# Reshaping a minibinder for an archaeal ASCH domain

The surface this binder covers is a short helix and the loop that follows it, where aromatic and aliphatic side chains lie among charged ones. It belongs to an ASCH domain-containing protein from the miscellaneous Crenarchaeota group-15 archaeon DG-45.

Target sequence: MGLIFKKEHIELVLLGVKTQTRRRHKHRLKAGRIYDVKTSWTHRTGHKILITKVYTQRLRDITPEEAAKEGNYTIGEFVYVWMRINGEWNPNEFVVVYEFKVVTQPAHPVRLKGFLW

Starting minibinder, 71 residues: QSEELDNLIDMFEPLFKYVMKKVKGNKKLSKELKKVKKQYAKLLKKKEKGEATDEDVEELMEKAFDVGEAN

Co-folded model of the target and the binder:
């Protein structure tokens, strides 16, 4: 089980730049659990994310800080990208927000004993 | 004036700035975006009179988006 991301967003997820995603459809992901980063319903990248928070939000209530978490966007860039992906901007609709961290190894390989040292 | 209208106006301005950067260097699209900017100035005057609607702002957002996608 996991989240499907567009190709251009996967790189941002893996870099830790994208730490939130807004979804129109309910997913069964829960805070405190680890899930796959996927490119399609049939393709897993082998990378994983830990969901740290789940909440609902009206689209128009996105903050500059949240837009930055969506992919280092300004509010304007986020609105533009949303319109491109979803074909419209409905400011009063509610979306589910998933906040997450990438589960990755350090840049310099270190033996992981319990993950954090 | 409604709180919803103010929120939409606050979202239009960042969107417009993004599209302006996106089409920078394209004279045709930059001219189209200037027309959207003029319509926005008229919208702000309508807002001062209490005559602006959410639909007015949404239309401008769509026009700005369409200019960006034409690039």
């Amino acid at each position: 089980m996991g989240l499907i991301f567009k190709k251009e967003h996967i790189e941002l997820v893996l870099l830790g730049v994208k730490t939130q995603t807004r979804r129109r459809h309910k997913h069964r992901l829960k805070a405190g659990r680890i899930y796959d980063v996927k490119t399609s319903w049939t393709h897993r990248t082998g990378h994983k994310i830990l969901i740290t928070k789940v909440y609902t939000q009206r689209l128009r209530d996105i903050t500059p800080e949240e837009a930055a978490k969506e992919g280092n966007y300004t509010i304007g860039e986020f609105v533009y990208v949303w319109m491109r992906i979803n074909g419209e901007w409905n400011p009063n609709e509610f979306v589910v927000v998933y906040e997450f961290k990438v589960v990755t190894q350090p840049a310099h390989p270190v033996r992981l004993k319990g993950f954090l040292w | 004036q409604s709180e919803e209208l103010d929120n939409l106006i606050d979202m239009f301005e960042p969107l417009f700035k993004y599209v302006m950067k996106k089409v920078k260097g394209n004279k045709k699209l930059s001219k189209e975006l200037k027309k959207v900017k003029k319509q926005y100035a008229k919208l702000l005057k309508k807002k001062e009179k209490g005559e602006a609607t959410d639909e007015d702002v949404e239309e401008l957002m769509e026009k700005a988006f369409d200019v960006g996608e034409a690039n």

The target's helix runs through Ile75, Val79, Tyr80 and Arg84, its loop carries Trp89 and Pro91, and its Arg60 lies nearby. The binder meets this patch with helices 1 and 3.

None of these binders has been made or tested, so every structure and outcome is a prediction. Each variant is built on the best design so far, the current lead, and compared with it.

## E62K

Problem: What does reversing a charge on binder helix 3 do?

Solution: E62K is predicted to boost binding and becomes the current lead. Glutamate and lysine both only graze target Met83, so the contacts do not explain the gain.

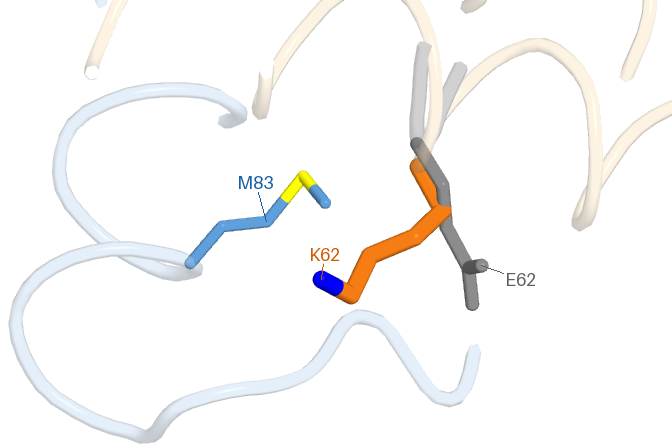
E62K beside target Met83, with the old side chain gray, the new one orange and target residues blue. Here and below, any dashes link polar atoms that lie close in one sampled model; the text follows the consensus of the predictions, so the two can differ.

## Y18R

Problem: How does arginine compare with the binder's Tyr18?

Solution: Predicted affinity is much lower, and Y18R is dropped. The tyrosine lies against target Gly76, Glu77 and Tyr80, whereas the variant cannot be placed reliably. A flat ring probably covers the exposed patch at a glycine better than a flexible, charged chain does.

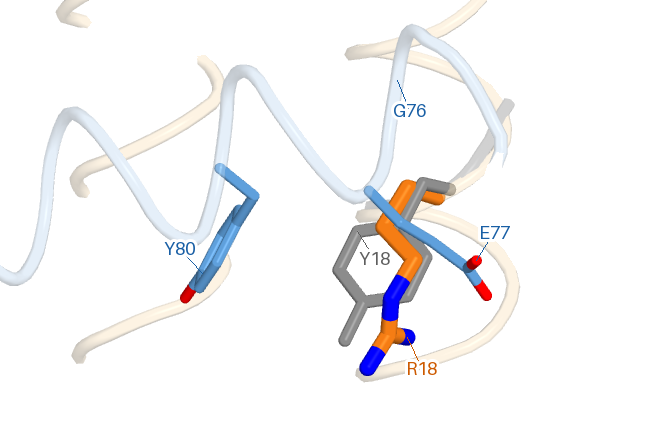
Y18R with target Gly76, Glu77 and Tyr80.

## L8V/L15I

Problem: What happens when two binder leucines become beta-branched residues?

Solution: L8V/L15I is computed to be highly unfavorable and is set aside. Leu8 rests on target Pro91, and Leu15 on target Val79 and Tyr80. The variant has no dependable pose, and either replacement could be responsible.

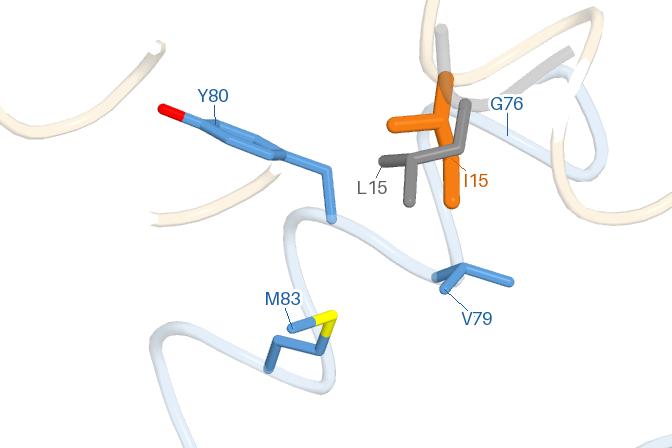
L15I with target Val79, Tyr80 and Met83.

## P14F/L15K/V19R/E69Q

Problem: How does the binder respond to a new ring, two positive charges and an amide?

Solution: The set is expected to hurt badly, leaving the current lead in place. Before the change, Pro14 touches target Ile75, while Leu15, Val19 and Glu69 surround target Tyr80. No clear pose remains. Charging nonpolar positions may be costly, as may losing Glu69's salt bridge to target Arg84.

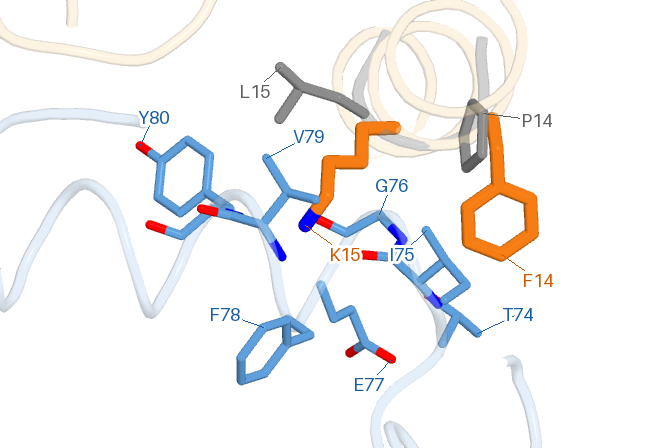
L15K and P14F laid onto the earlier design's pose, near target Ile75, Val79 and Tyr80.

## K22V/E69Y

Problem: What if two charged binder residues become uncharged?

Solution: K22V/E69Y is predicted to destabilize the complex severely and is not kept. Lys22 leans on target Tyr80 near the like charge of target Arg84, while Glu69 hydrogen-bonds to that tyrosine and pairs with the arginine. The new pose is uncertain. Losing the salt bridge may outweigh any relief from repulsion.

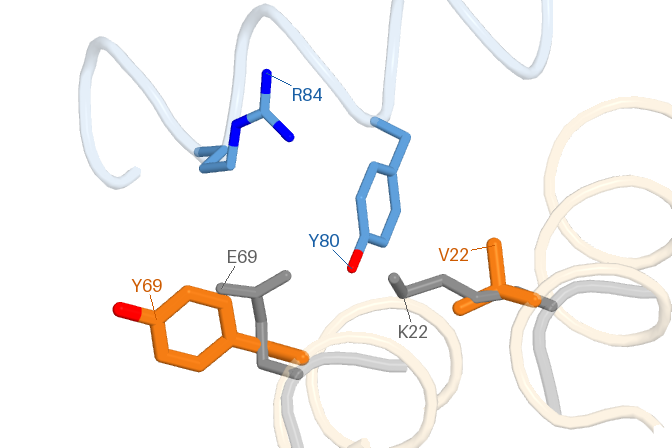
E69Y and K22V with target Tyr80 and Arg84.

## L15V

Problem: What does a shorter side chain do at binder position 15?

Solution: Predicted affinity is about the same, so Leu15 stays. Valine keeps the contact with target Val79 and trades target Tyr80 for Gly76. Elsewhere, target Arg60 loses binder Asn7 but engages binder Glu4, Leu8 and Asp54, which may offset the smaller side chain.

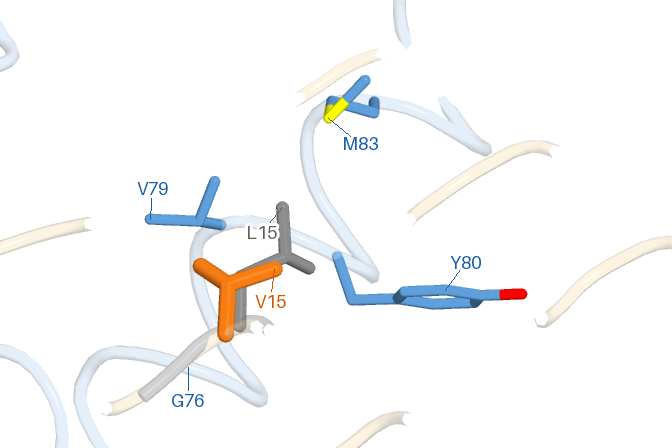
L15V with target Gly76, Val79 and Tyr80.

## L8P

Problem: How does proline fare at binder position 8?

Solution: L8P is predicted to diminish binding sharply and is discarded. Leucine sits against target Pro91, but the variant has no trustworthy placement. Proline lacks a backbone NH and may disrupt helix 1 here.

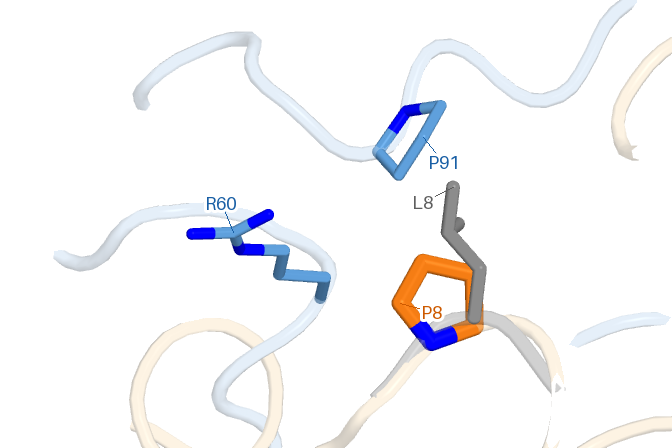
L8P laid onto the earlier design's pose, near target Arg60 and Pro91.

## P14D/F65A

Problem: What comes of an acid on helix 1 and an alanine on helix 3?

Solution: The pair is computed to be strongly unfavorable, and the current lead stands. Pro14 meets target Ile75, and Phe65 spans target Tyr80, Met83 and Arg84. With no reliable new pose, both a charge beside isoleucine and a gap left by the ring are plausible causes.

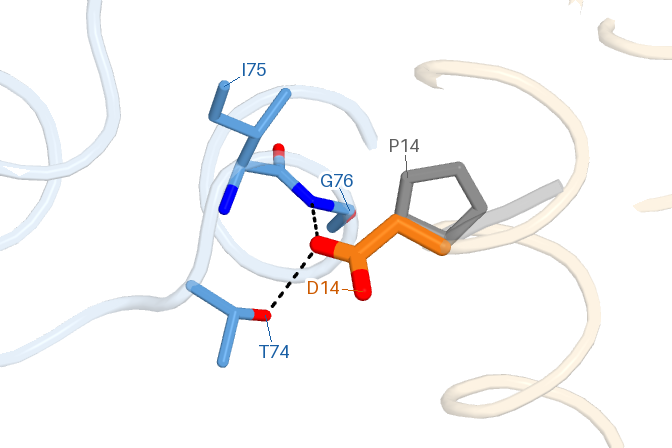
P14D with target Thr74, Ile75 and Gly76.

## M11D

Problem: What happens when the binder's Met11 becomes an acid?

Solution: M11D is expected to make little difference and is not adopted. Methionine touches target Arg60, Ile75 and Trp89. Aspartate keeps only the tryptophan, adding a hydrogen bond to it. Binder Asn7 gains hydrogen bonds to target Arg60 and Asn92, and binder Asp10 pairs with that arginine, so polar contacts seem to compensate for lost nonpolar ones.

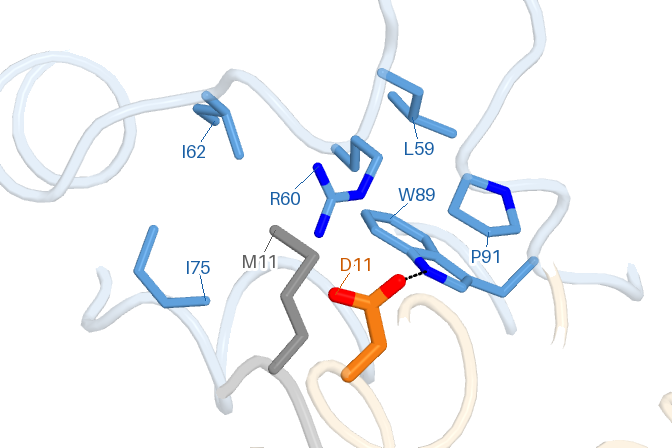
M11D with target Arg60, Ile75 and Trp89.

## L15I

Problem: What does isoleucine alone do at binder position 15?

Solution: Predicted affinity is far lower, so L15I is rejected. Leucine's fit against target Val79 and Tyr80 gives way to an uncertain pose. This replacement could account for the L8V/L15I result by itself. Valine is tolerated, so beta-branching alone is not the cause; isoleucine's extra carbon may fit awkwardly.

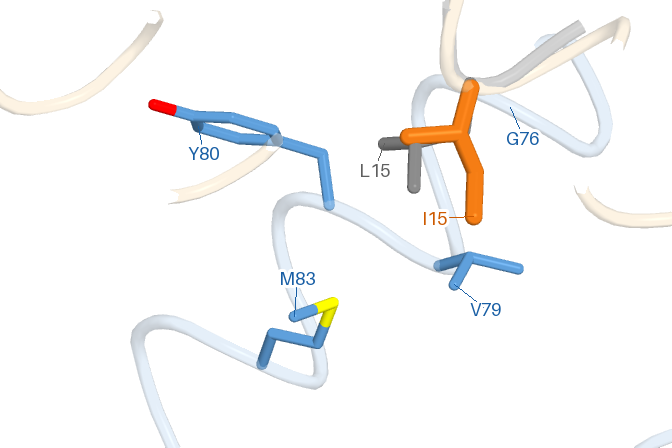
L15I with target Gly76, Val79 and Tyr80.

## E4D/M11A/F65L/E69R

Problem: What follows from three smaller side chains and a charge reversal?

Solution: The combination is expected to hurt greatly and goes no further. In the current lead, Glu4 brushes target Arg60, Met11 reaches target Ile75 and Trp89, and Phe65 and Glu69 meet target Tyr80 and Arg84. The variant finds no convincing pose. Arg69 could repel target Arg84, though its effect is not isolated.

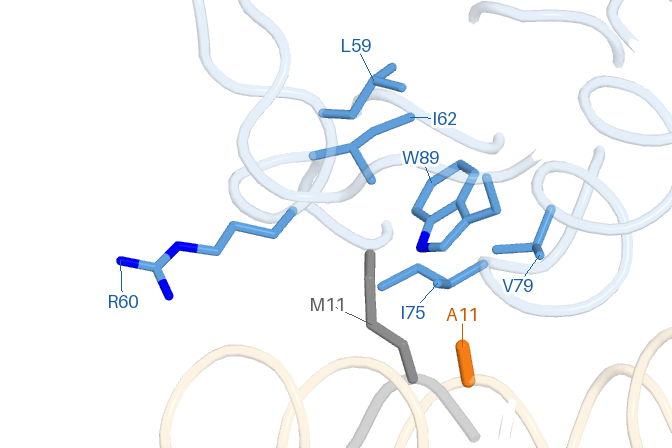
M11A with target Arg60, Ile75 and Trp89.

## Y18G/D54E

Problem: How do a glycine on helix 1 and a longer acid on helix 3 fare?

Solution: Y18G/D54E is predicted to destabilize the complex markedly, leaving the current lead unchanged. Asp54 has no steady target contact, while Tyr18 covers target Gly76, Glu77 and Tyr80. The new pose is unresolved, but glycine is the likelier cause, since it removes the ring and tends to loosen helices.

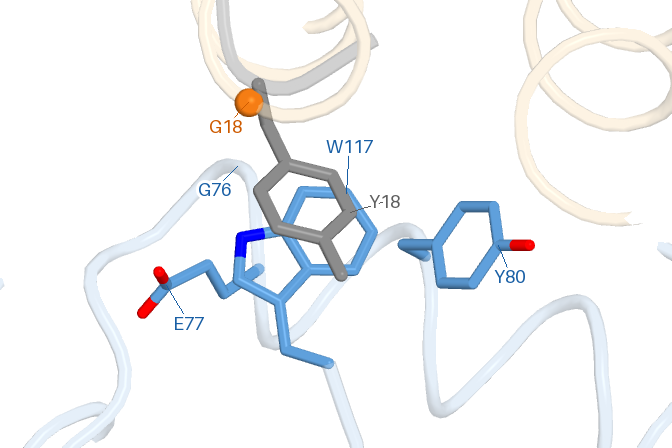
Y18G with target Gly76, Glu77 and Tyr80.

## V19L/D54E/M61A/F65V

Problem: What if bulk is redistributed between the binder's contacting helices?

Solution: Predicted affinity falls a long way, and the variant is dropped. Val19 touches target Tyr80, Met61 touches target Trp89, and Phe65 reaches target Met83 and its neighbors. No credible pose emerges. Trimming two nearby side chains may hollow out helix 3's face, but no single replacement can be blamed.

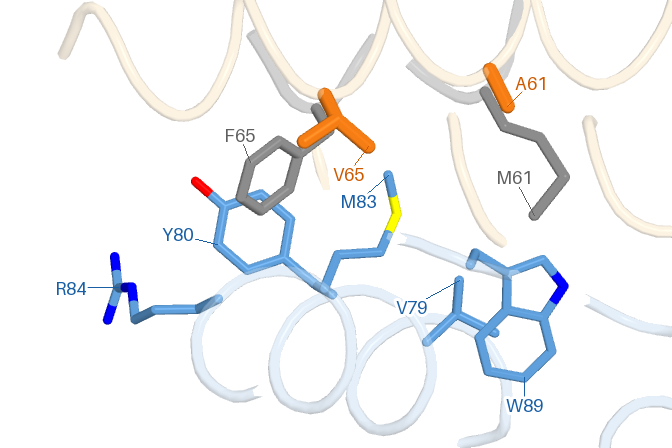
F65V and M61A laid onto the earlier design's pose, near target Tyr80, Met83 and Trp89.

## F65K

Problem: How does lysine compare with the binder's Phe65?

Solution: F65K is predicted to diminish binding and is not retained. Lysine still lies along target Tyr80 and Met83 but loses target Arg84, possibly through charge repulsion. A new contact between binder Asn7 and target Pro91 apparently does not compensate.

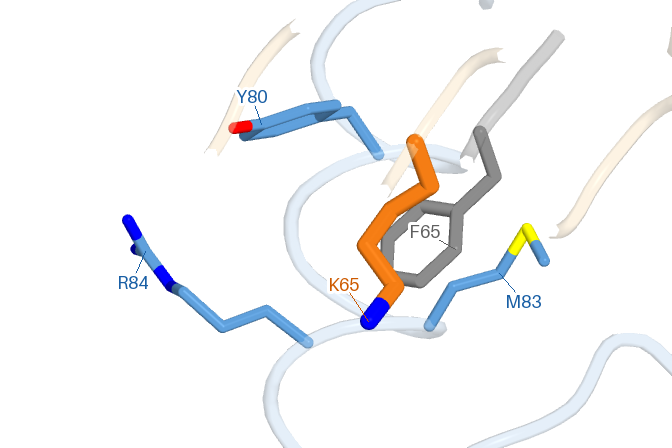
F65K with target Tyr80, Met83 and Arg84.

## E3P/P14L

Problem: What happens when helix 1 gains a proline at its start and loses one further along?

Solution: E3P/P14L is predicted to boost binding greatly and becomes the current lead. Position 3 has no steady target contact before or after, and Leu14 touches target Ile75 as proline did. Target Arg60 loses binder Asn7 but gains a backbone hydrogen bond with binder Glu4 and a salt bridge with binder Asp54. Proline suits a helix's start better than its middle, so helix 1 may be steadier, though the replacements share the credit.

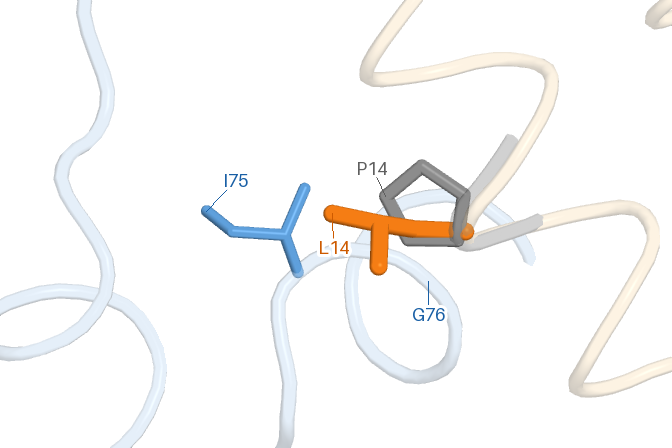
P14L with target Ile75 and Gly76.

## L8Q/Y18F

Problem: What is the effect of adding an amide and removing a hydroxyl?

Solution: Predicted affinity is essentially unchanged, so the pair is not adopted. Gln8 keeps leucine's contact with target Pro91. Phe18 keeps target Glu77 and Tyr80 and also reaches Gly76, suggesting the hydroxyl is dispensable. Meanwhile, the recently gained polar bonds to target Arg60 disappear, and binder Met11 loses target Trp89.

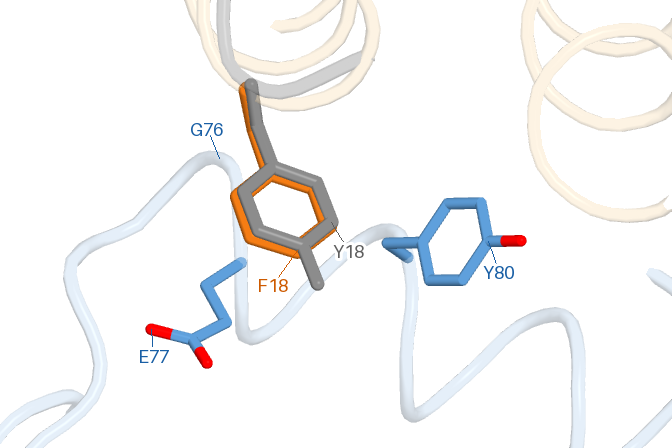
Y18F with target Gly76, Glu77 and Tyr80.

## E4Y/F65L

Problem: What if helix 1 gains a ring while helix 3 gives one up?

Solution: E4Y/F65L is computed to be very unfavorable and is set aside. Leu65 retains phenylalanine's partners, target Tyr80, Met83 and Arg84. Tyr4 settles against target Asn92, giving up glutamate's salt bridge to target Arg58 and backbone hydrogen bond to target Arg60. Binder Asp54 also loses its salt bridge. These polar losses may matter, though Leu65 cannot be cleared.

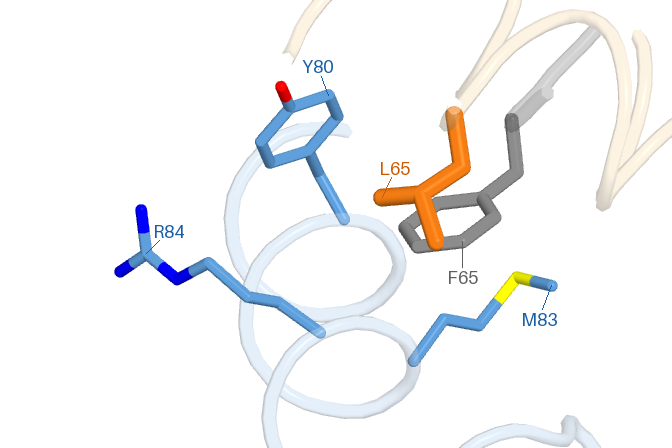
F65L with target Tyr80, Met83 and Arg84.

## L15K/K22L/D54E/F65Y

Problem: What does swapping a leucine and a lysine do, alongside two conservative replacements?

Solution: The set is expected to hurt substantially, and the current lead holds. Leu15, Lys22 and Phe65 all touch target Tyr80, and Asp54 pairs with target Arg60. The variant's placement is unreliable. Lysine beside target Val79 is a suspect, but L15K never appears alone.

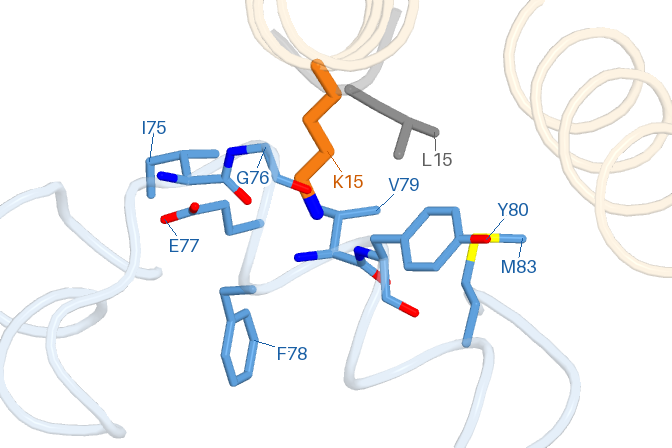
L15K laid onto the earlier design's pose, near target Val79, Tyr80 and Met83.

## L8Q/Y18F/E58Q/F65V

Problem: How does L8Q/Y18F behave with two replacements on helix 3?

Solution: This variant is predicted to stabilize the complex, and all four replacements are kept. Gln8 stays on target Pro91 and adds a hydrogen bond to the backbone of target Trp89. Position 58 moves from target Pro91 to target Glu88 and Trp89, bonding to the same backbone. Phe18 adds target Gly76, Val65 keeps phenylalanine's partners, and binder Glu4 leaves the target's arginines for its Asn92.

Since L8Q/Y18F alone is neutral, the gain seems to need E58Q, F65V or both. An amide can donate a hydrogen bond to a backbone carbonyl, which glutamate ordinarily cannot.

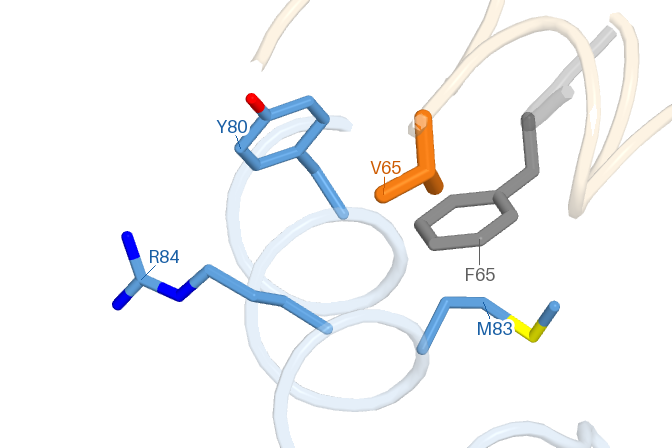
F65V with target Tyr80, Met83 and Arg84.

## The final design

The overall best design carries E3P/L8Q/P14L/Y18F/E58Q/E62K/F65V. Its predicted affinity is much higher than the starting binder's, and its interface is modelled with confidence.

Final sequence: QSPELDNQIDMFELLFKFVMKKVKGNKKLSKELKKVKKQYAKLLKKKEKGEATDEDVQELMKKAVDVGEAN

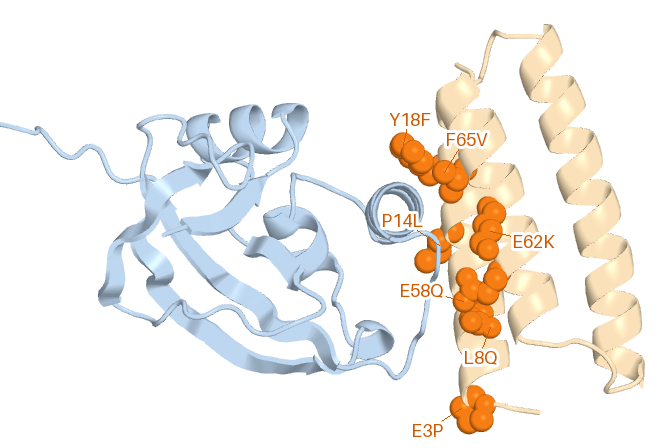
The final complex, with the target pale blue, the binder pale orange and side chains that differ from the start as orange spheres.

## What this target wants

Along the target's helix, the predictions favor a mostly nonpolar face centered on target Tyr80. That means an aromatic ring at binder position 18, leucine or valine at 15, and an uncharged side chain at 65, where valine serves in the final combination. Binder Val19 and Lys22 also touch the tyrosine, and binder Glu69 hydrogen-bonds to it while pairing with target Arg84. Every variant replacing Glu69 scores poorly, though always with other changes.

At the target's loop, the predictions favor hydrogen bonding. Binder Asn7, Gln8 and Gln58 all bond to target Trp89, with binder Met11 and Met61 resting against it, and binder Glu4 reaches target Asn92. Leucine at 14, beside target Ile75, is favored together with proline at 3, as is lysine at 62.

The replacements to avoid on their own predicted effects are proline at 8, isoleucine at 15, arginine at 18 and lysine at 65.